# Side-chain swaps in a minibinder against a bacterial protein-tyrosine-phosphatase

An isoleucine in a surface loop marked the site on this bacterial protein-tyrosine-phosphatase, next to a helix bearing both leucines and acidic residues. The starting design against it was a helical minibinder of 65 residues. All structures and binding effects described here were inferred by computation, not observed.

Target sequence: MRILMVCTANICRSPTAEAVMRHRLGRAGLQGRIELDSAGTRAGSTPMPADPRSIAHAARRGYDLAPLRSRPVTRLDFDRFDLIVPMDRSHVTQLAALVPAVPPAQVRLLMSFARISGLSEEVPDPYYGGAAGFEHVLDLVELACDGLLEYLYSPQGSR

Starting binder: MSFRESQYERLLRILRRLLADDLGIAARAHGRGRRASRGTRENIRSYRALIRKFGRQLAEYIRAQ

In silico complex, binder last:
């Protein structure tokens, strides 16, 4: 199974989600069976490192973002990835504009996996905020990735 | 503890930390003879409401077990 994390620029939220999920899969013994990547709906073609603040905050929790590089989402990603996981509704809109005829189950908001009724399904963009914003992204991403891991083992969500 | 119970407990810990942070901002403003910003006051109100909502949902879930 192949999973793609998506945000706008691929420097804050989606690399954080990729690294957190990779950590969860490693602890579950699934890292070799589940392929992970991340990309940006408006990332340039020049690879960029993750935001230094995302790197620093994630590293303090044991997540390594330093080797990750940004890239744009392409139409080929919809053929390669079984599950595409945007961070907020603007990403969903941008993905639909790129490939209008996407199967309904292929694109799922990250926070929809948190398994909490009535919780917001969006991870806020931390880029223009302070340290609290980057910690908040990590808290939400961890919550949702634990739910995504449970989904991968669940009979209802297993593929 | 069930998976869903642990998700609710983790969310409540996050909300309580966010509330504590904004209460600290408000307390520092009060120490300077000022009111907390409208944004800080709205955050405090919002986080309290969310803690009550999800705390009630957790309690209802536990009772149904």
């Amino acid at each position: 199974m192949r999973i793609l994390m998506v945000c706008t620029a691929n420097i804050c939220r989606s690399p954080t989600a990729e690294a957190v999920m990779r950590h969860r899969l490693g602890r579950a013994g699934l890292q070799g069976r589940i392929e992970l990547d991340s990309a940006g709906t408006r990332a340039g073609s020049t690879p960029m490192p993750a935001d230094p603040r995302s790197i620093a905050h994630a590293a303090r929790r044991g997540y390594d973002l330093a080797p990750l590089r940004s890239r744009p989402v392409t139409r080929l990603d919809f053929d390669r990835f079984d599950l595409i996981v945007p961070m907020d509704r603007s990403h969903v809109t941008q993905l639909a504009a790129l490939v209008p005829a996407v199967p309904p189950a292929q694109v799922r908001l990250l926070m929809s996996f948190a398994r909490i009724s009535g919780l917001s399904e969006e991870v806020p963009d931390p880029y223009y905020g302070g340290a609290a914003g980057f910690e908040h992204v990590l808290d939400l991403v961890e919550l949702a990735c634990d739910g995504l891991l449970e989904y991968l083992y669940s009979p209802q969500g297993s593929r | 503890m069930s998976f869903r119970e642990s998700q609710y407990e983790r969310l409540l810990r996050i909300l309580r930390r966010l509330l504590a942070d904004d209460l600290g901002i408000a307390a520092r403003a009060h120490g300077r003879g000022r009111r907390a910003s409208r944004g800080t006051r709205e955050n405090i109100r919002s986080y309290r409401a969310l803690i009550r909502k999800f705390g009630r949902q957790l309690a209802e879930y536990i009772r149904a077990q």

Each round made one swap in the baseline, the best design up to that point.

## Binder helix 1 and the target's loop and helix

Round 1 tested R10K. The binder's R10 lay against target L143 and formed a salt bridge with D146, while sitting near the like-charged R24. The predicted effect was positive, and K10 entered the baseline. Lysine kept both favorable contacts without the close approach to R24, which may have eased repulsion.

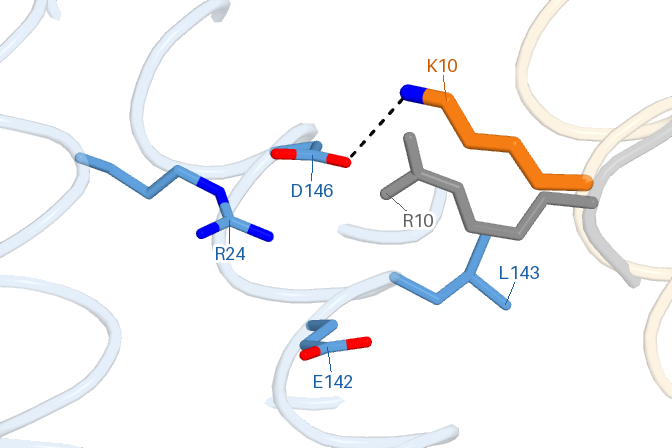
R10K near target R24, E142, L143 and D146, with the old side chain in gray, the new one in orange and target residues in blue. Each close-up shows one of several predicted models, with close polar atoms joined by dashes; some don't hold up in repeat predictions, and the text doesn't count them.

In round 2, Q7K replaced a glutamine that hydrogen-bonded to the target backbone at A114 and L143 and touched I116 and L143. The swap had a negative predicted effect. The binder adopted a different pose, in which K7 only grazed L143. Glutamine's amide can both donate and accept hydrogen bonds, a combination that lysine lacks and that probably helped position the helix.

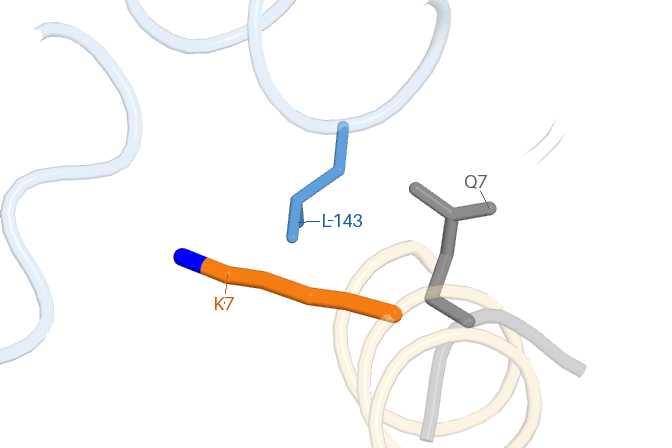
Q7K beside target L143, with the old binder superposed on the new pose.

Round 3 made R4Y, exchanging an arginine that sat close to the target's positively charged R115. The predicted effect was neutral, so R4 stayed. Tyrosine rested against R115 and hydrogen-bonded to it, but these seemingly favorable contacts did not translate into a better rank.

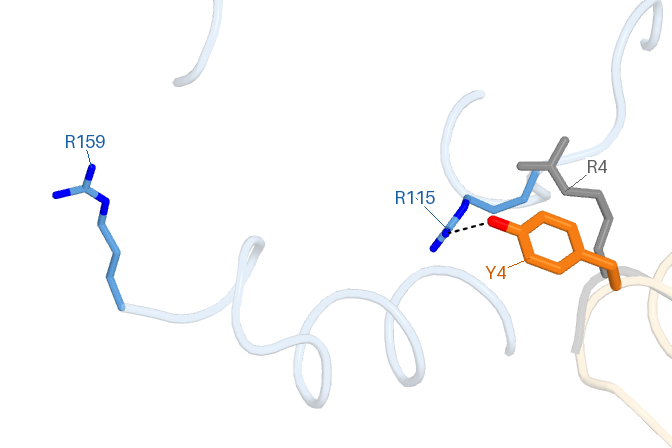
R4Y with target R115 and R159.

K10Q, in round 4, altered the lysine that touched target L143 and paired with D146. Here the predicted effect was strongly negative, and the variant could not be placed reliably on the target. Neutral glutamine cannot form a salt bridge, suggesting that a positive charge opposite D146 mattered.

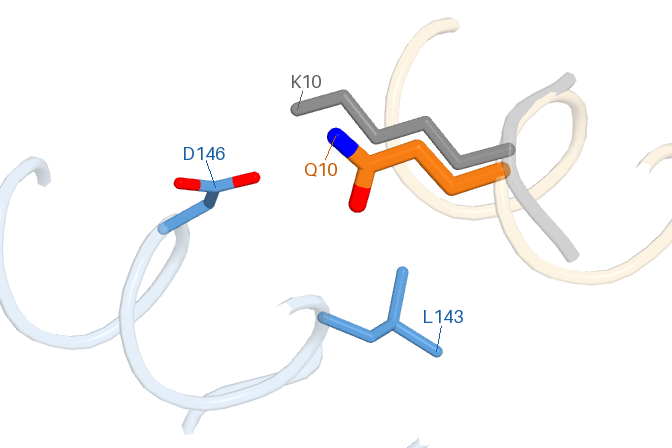
K10Q superposed on the earlier pose, with target L143 and D146.

Round 5 introduced I14H where the binder's isoleucine leaned on target D139. The predicted effect was large and negative, although histidine touched and hydrogen-bonded to both H136 and D139 of the target. The contacts did not explain the loss; one possibility is that partly burying a polar ring cost more than its bonds returned.

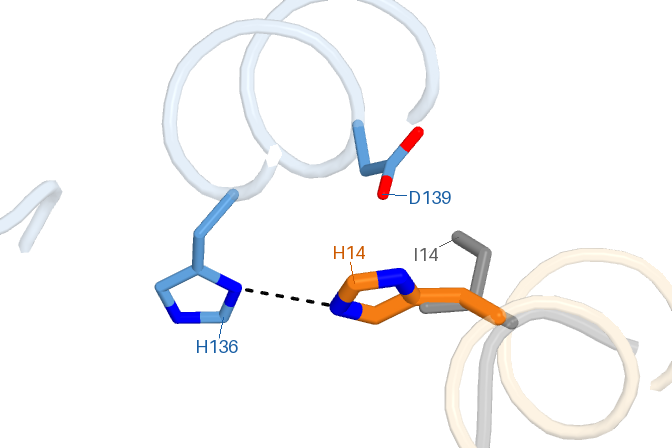
I14H with target H136 and D139.

Round 6 tried R4P at the arginine neighboring target R115. A strongly negative effect was predicted, and no dependable pose emerged. Since tyrosine had been tolerated here, losing arginine was an unlikely cause. Proline lacks a backbone amide hydrogen and restricts backbone geometry, so it may have distorted the start of helix 1.

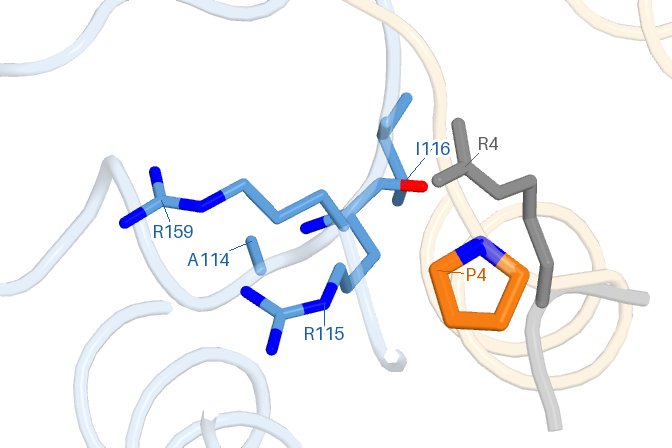
R4P superposed on the earlier pose, with target A114, R115, I116 and R159.

## Binder helix 2 outside the contact surface

In round 7, Y61L changed a residue that had no consistent contact with the target. The predicted effect was positive, and L61 was carried forward. Leucine made no lasting contact either, although binder R4 now lay against target R115. The benefit was presumably indirect, perhaps arising from leucine's greater helix preference or altered packing within the binder.

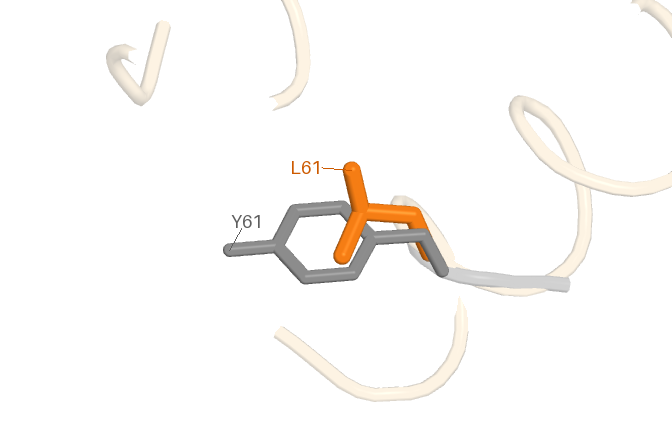
Y61L on the binder, with no target residue near enough to be drawn.

## The patch around target H136 and D139

Round 8 tested L18W at a helix 1 leucine that did not consistently reach the target. Its predicted effect was positive, and W18 joined the baseline. Tryptophan lay across target H136, D139 and L140 and hydrogen-bonded to D139. The large indole probably bridged a gap that leucine could not, offering both a nonpolar face and an NH donor.

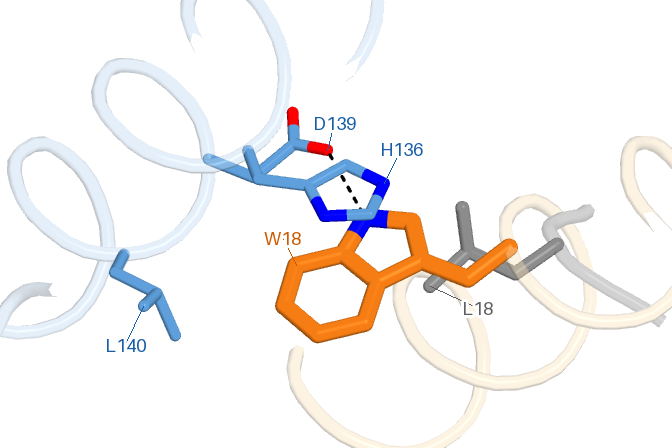
L18W with target H136, D139 and L140.

I14K, in round 9, replaced the isoleucine resting on target D139. The predicted effect was strongly negative. Rather than pairing with that aspartate, lysine hydrogen-bonded to the backbone of target V107 in a different pose. Together with I14H, this suggested that position 14 suited a compact nonpolar side chain despite its acidic neighbor.

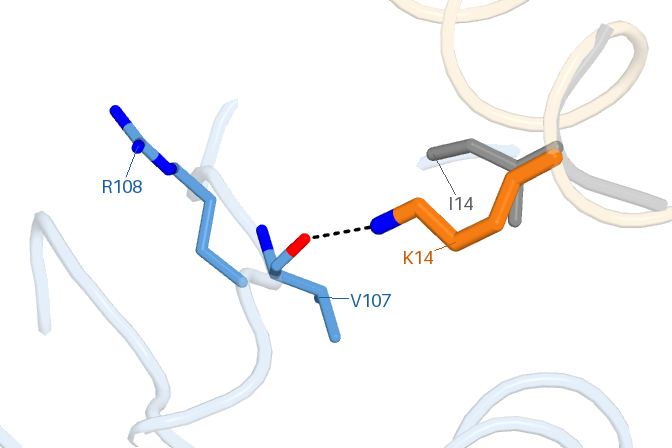
I14K with target V107 and R108, the old binder superposed on the new pose.

Round 10 made W18D, exchanging the ring that covered target H136, D139 and L140. The predicted effect was negative by a wide margin. D18 hydrogen-bonded to H136, but the pose shifted, and binder F3 lost contact with target R115, D146 and G147. Binder K10 and R13 gained salt bridges to target E142 and D139, respectively, while K10 also approached target R24. Lost packing and repulsion between D18 and D139 plausibly drove the rearrangement.

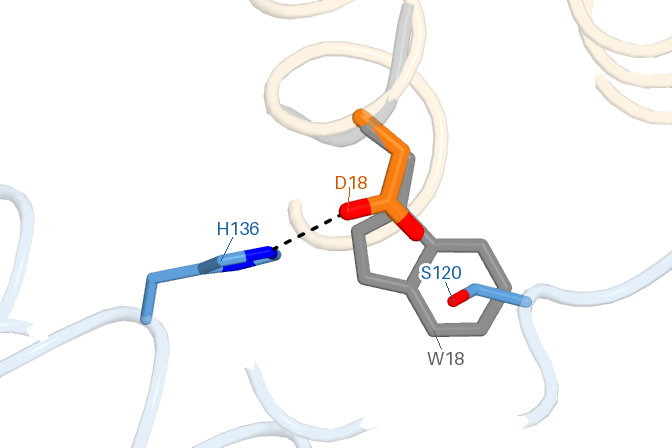
W18D with target S120 and H136, the old binder superposed on the new pose.

## Target G118 and the neighboring helix

Round 11 examined K53Q in helix 2, where the lysine hydrogen-bonded to the backbone of target G118. Predicted binding was essentially unchanged, and the baseline kept K53. Glutamine merely brushed G118, implying that the bond contributed little.

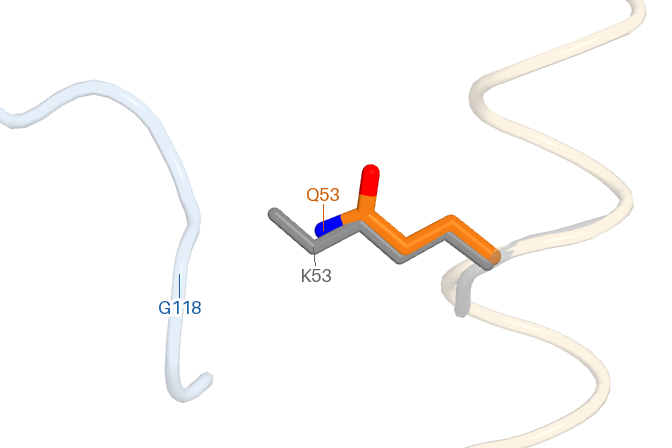
K53Q with target G118.

In round 12, K10R restored the starting residue in place of the lysine contacting target L143 and D146. The predicted effect was neutral, and K10 remained. Arginine kept the packing and the salt bridge, this time without coming close to target R24. Lysine's advantage in round 1 therefore seemed to depend on the surrounding design.

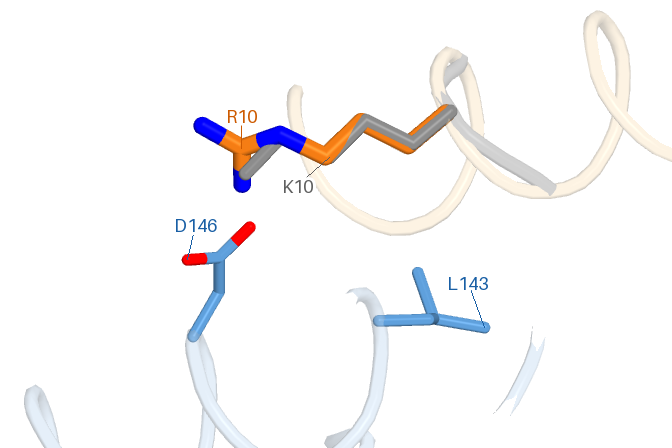
K10R with target L143 and D146.

Round 13 applied W18S to the tryptophan spanning target H136, D139 and L140. This swap had a negative predicted effect. Serine made no persistent target contact, though binder Q7 gained one with target L143. Losing the indole's surface was the likely cost, and the absence of a negative charge may explain why it was milder than with aspartate.

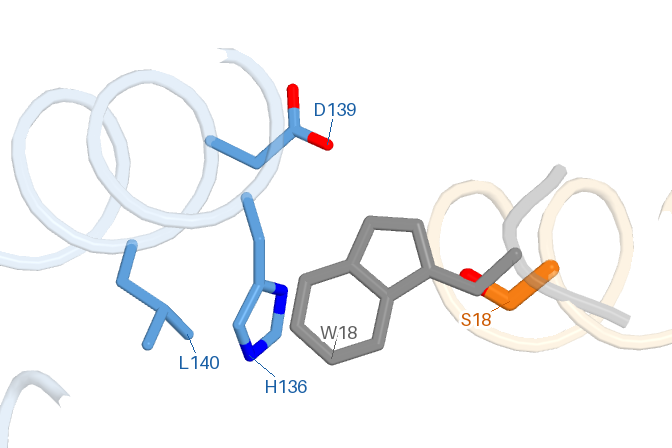
W18S with target H136, D139 and L140.

## The binder's N-terminal turns near target R115 and I116

Y8H, in round 14, replaced a tyrosine that lay against target I116 and hydrogen-bonded to the S117 backbone. The predicted effect was negligible, leaving Y8 in place. Histidine retained the I116 contact without the hydrogen bond, which thus appeared dispensable.

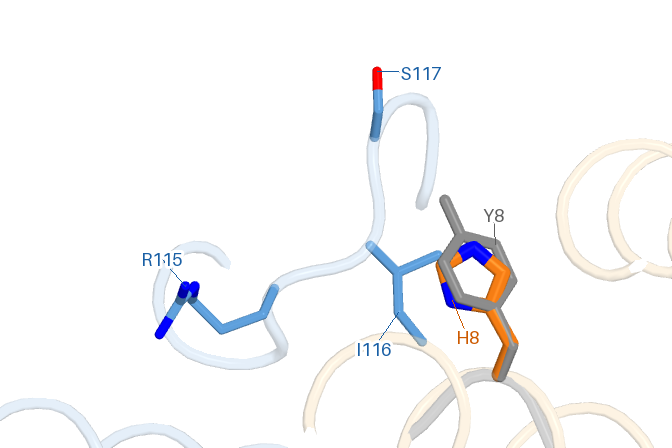
Y8H with target R115, I116 and S117.

Round 15 tested F3E, at a phenylalanine nestled against target R115, D146, G147 and E150. The predicted effect was strongly negative, with no trustworthy placement of the binder. The ring had probably filled space left open by the small glycine, whereas glutamate would fit poorly and bring a negative charge toward two acidic residues.

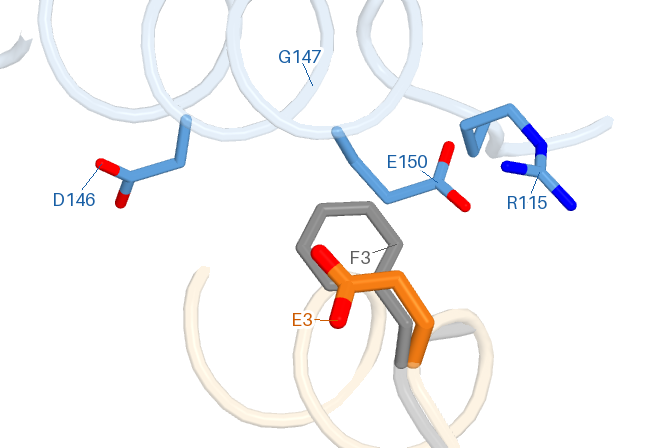
F3E superposed on the earlier pose, with target R115, D146, G147 and E150.

In round 16, Y8L exchanged the tyrosine contacting target I116 and the S117 backbone. The predicted effect was neutral, and Y8 was retained. Leucine only skimmed I116, and binder R4 lost its packing against target R115, suggesting that neither contact was essential.

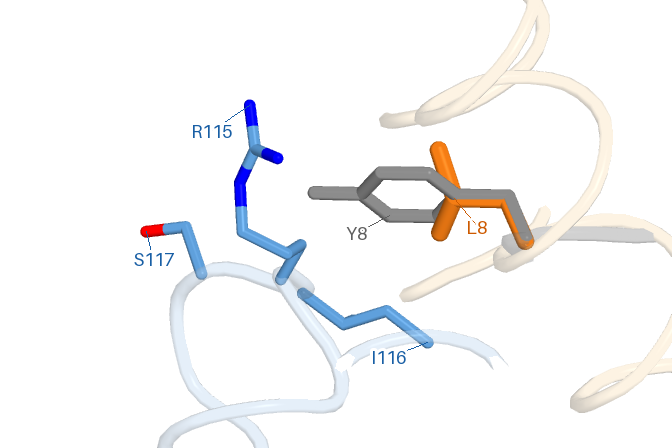
Y8L with target R115, I116 and S117.

## The interface as a whole

The best design came from round 8, carried R10K, L18W and Y61L, and ranked far above the start with a confidently predicted interface.

Final binder: MSFRESQYEKLLRILRRWLADDLGIAARAHGRGRRASRGTRENIRSYRALIRKFGRQLAELIRAQ

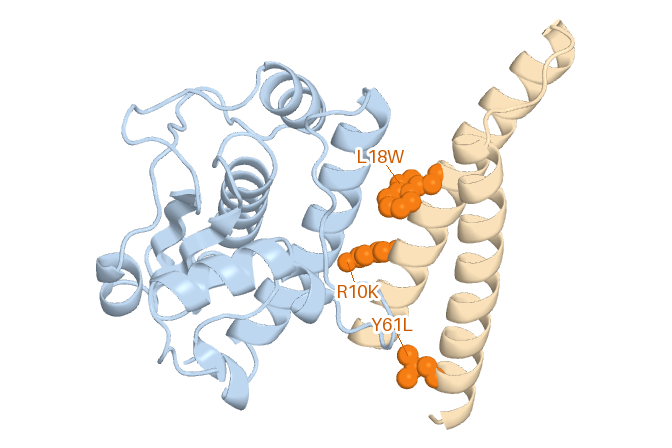
The final complex, with the target in pale blue, the binder in pale orange and the side chains changed by R10K, L18W and Y61L as orange spheres.

The predictions favored an interface carried mainly by binder helix 1. They preferred an aromatic ring at position 3 over target G147, a glutamine amide at 7 for the target backbone, and a positive charge at 10 opposite target D146. Farther along, they favored a nonpolar isoleucine at 14 and a broad tryptophan at 18, reaching target H136, D139 and L140. Binder L11 and F54 covered target I116 and L119, while binder R17 paired with target D139 and binder Q57 bonded to the target's S117 backbone, but none of these was varied.

Binder positions 4, 8 and 53 allowed some latitude, and leucine was preferred to tyrosine at 61 without a direct contact. The predictions disfavored acidic side chains at 3 or 18, proline at 4, lysine at 7, neutral glutamine at 10, histidine or lysine at 14, and a small residue at 18.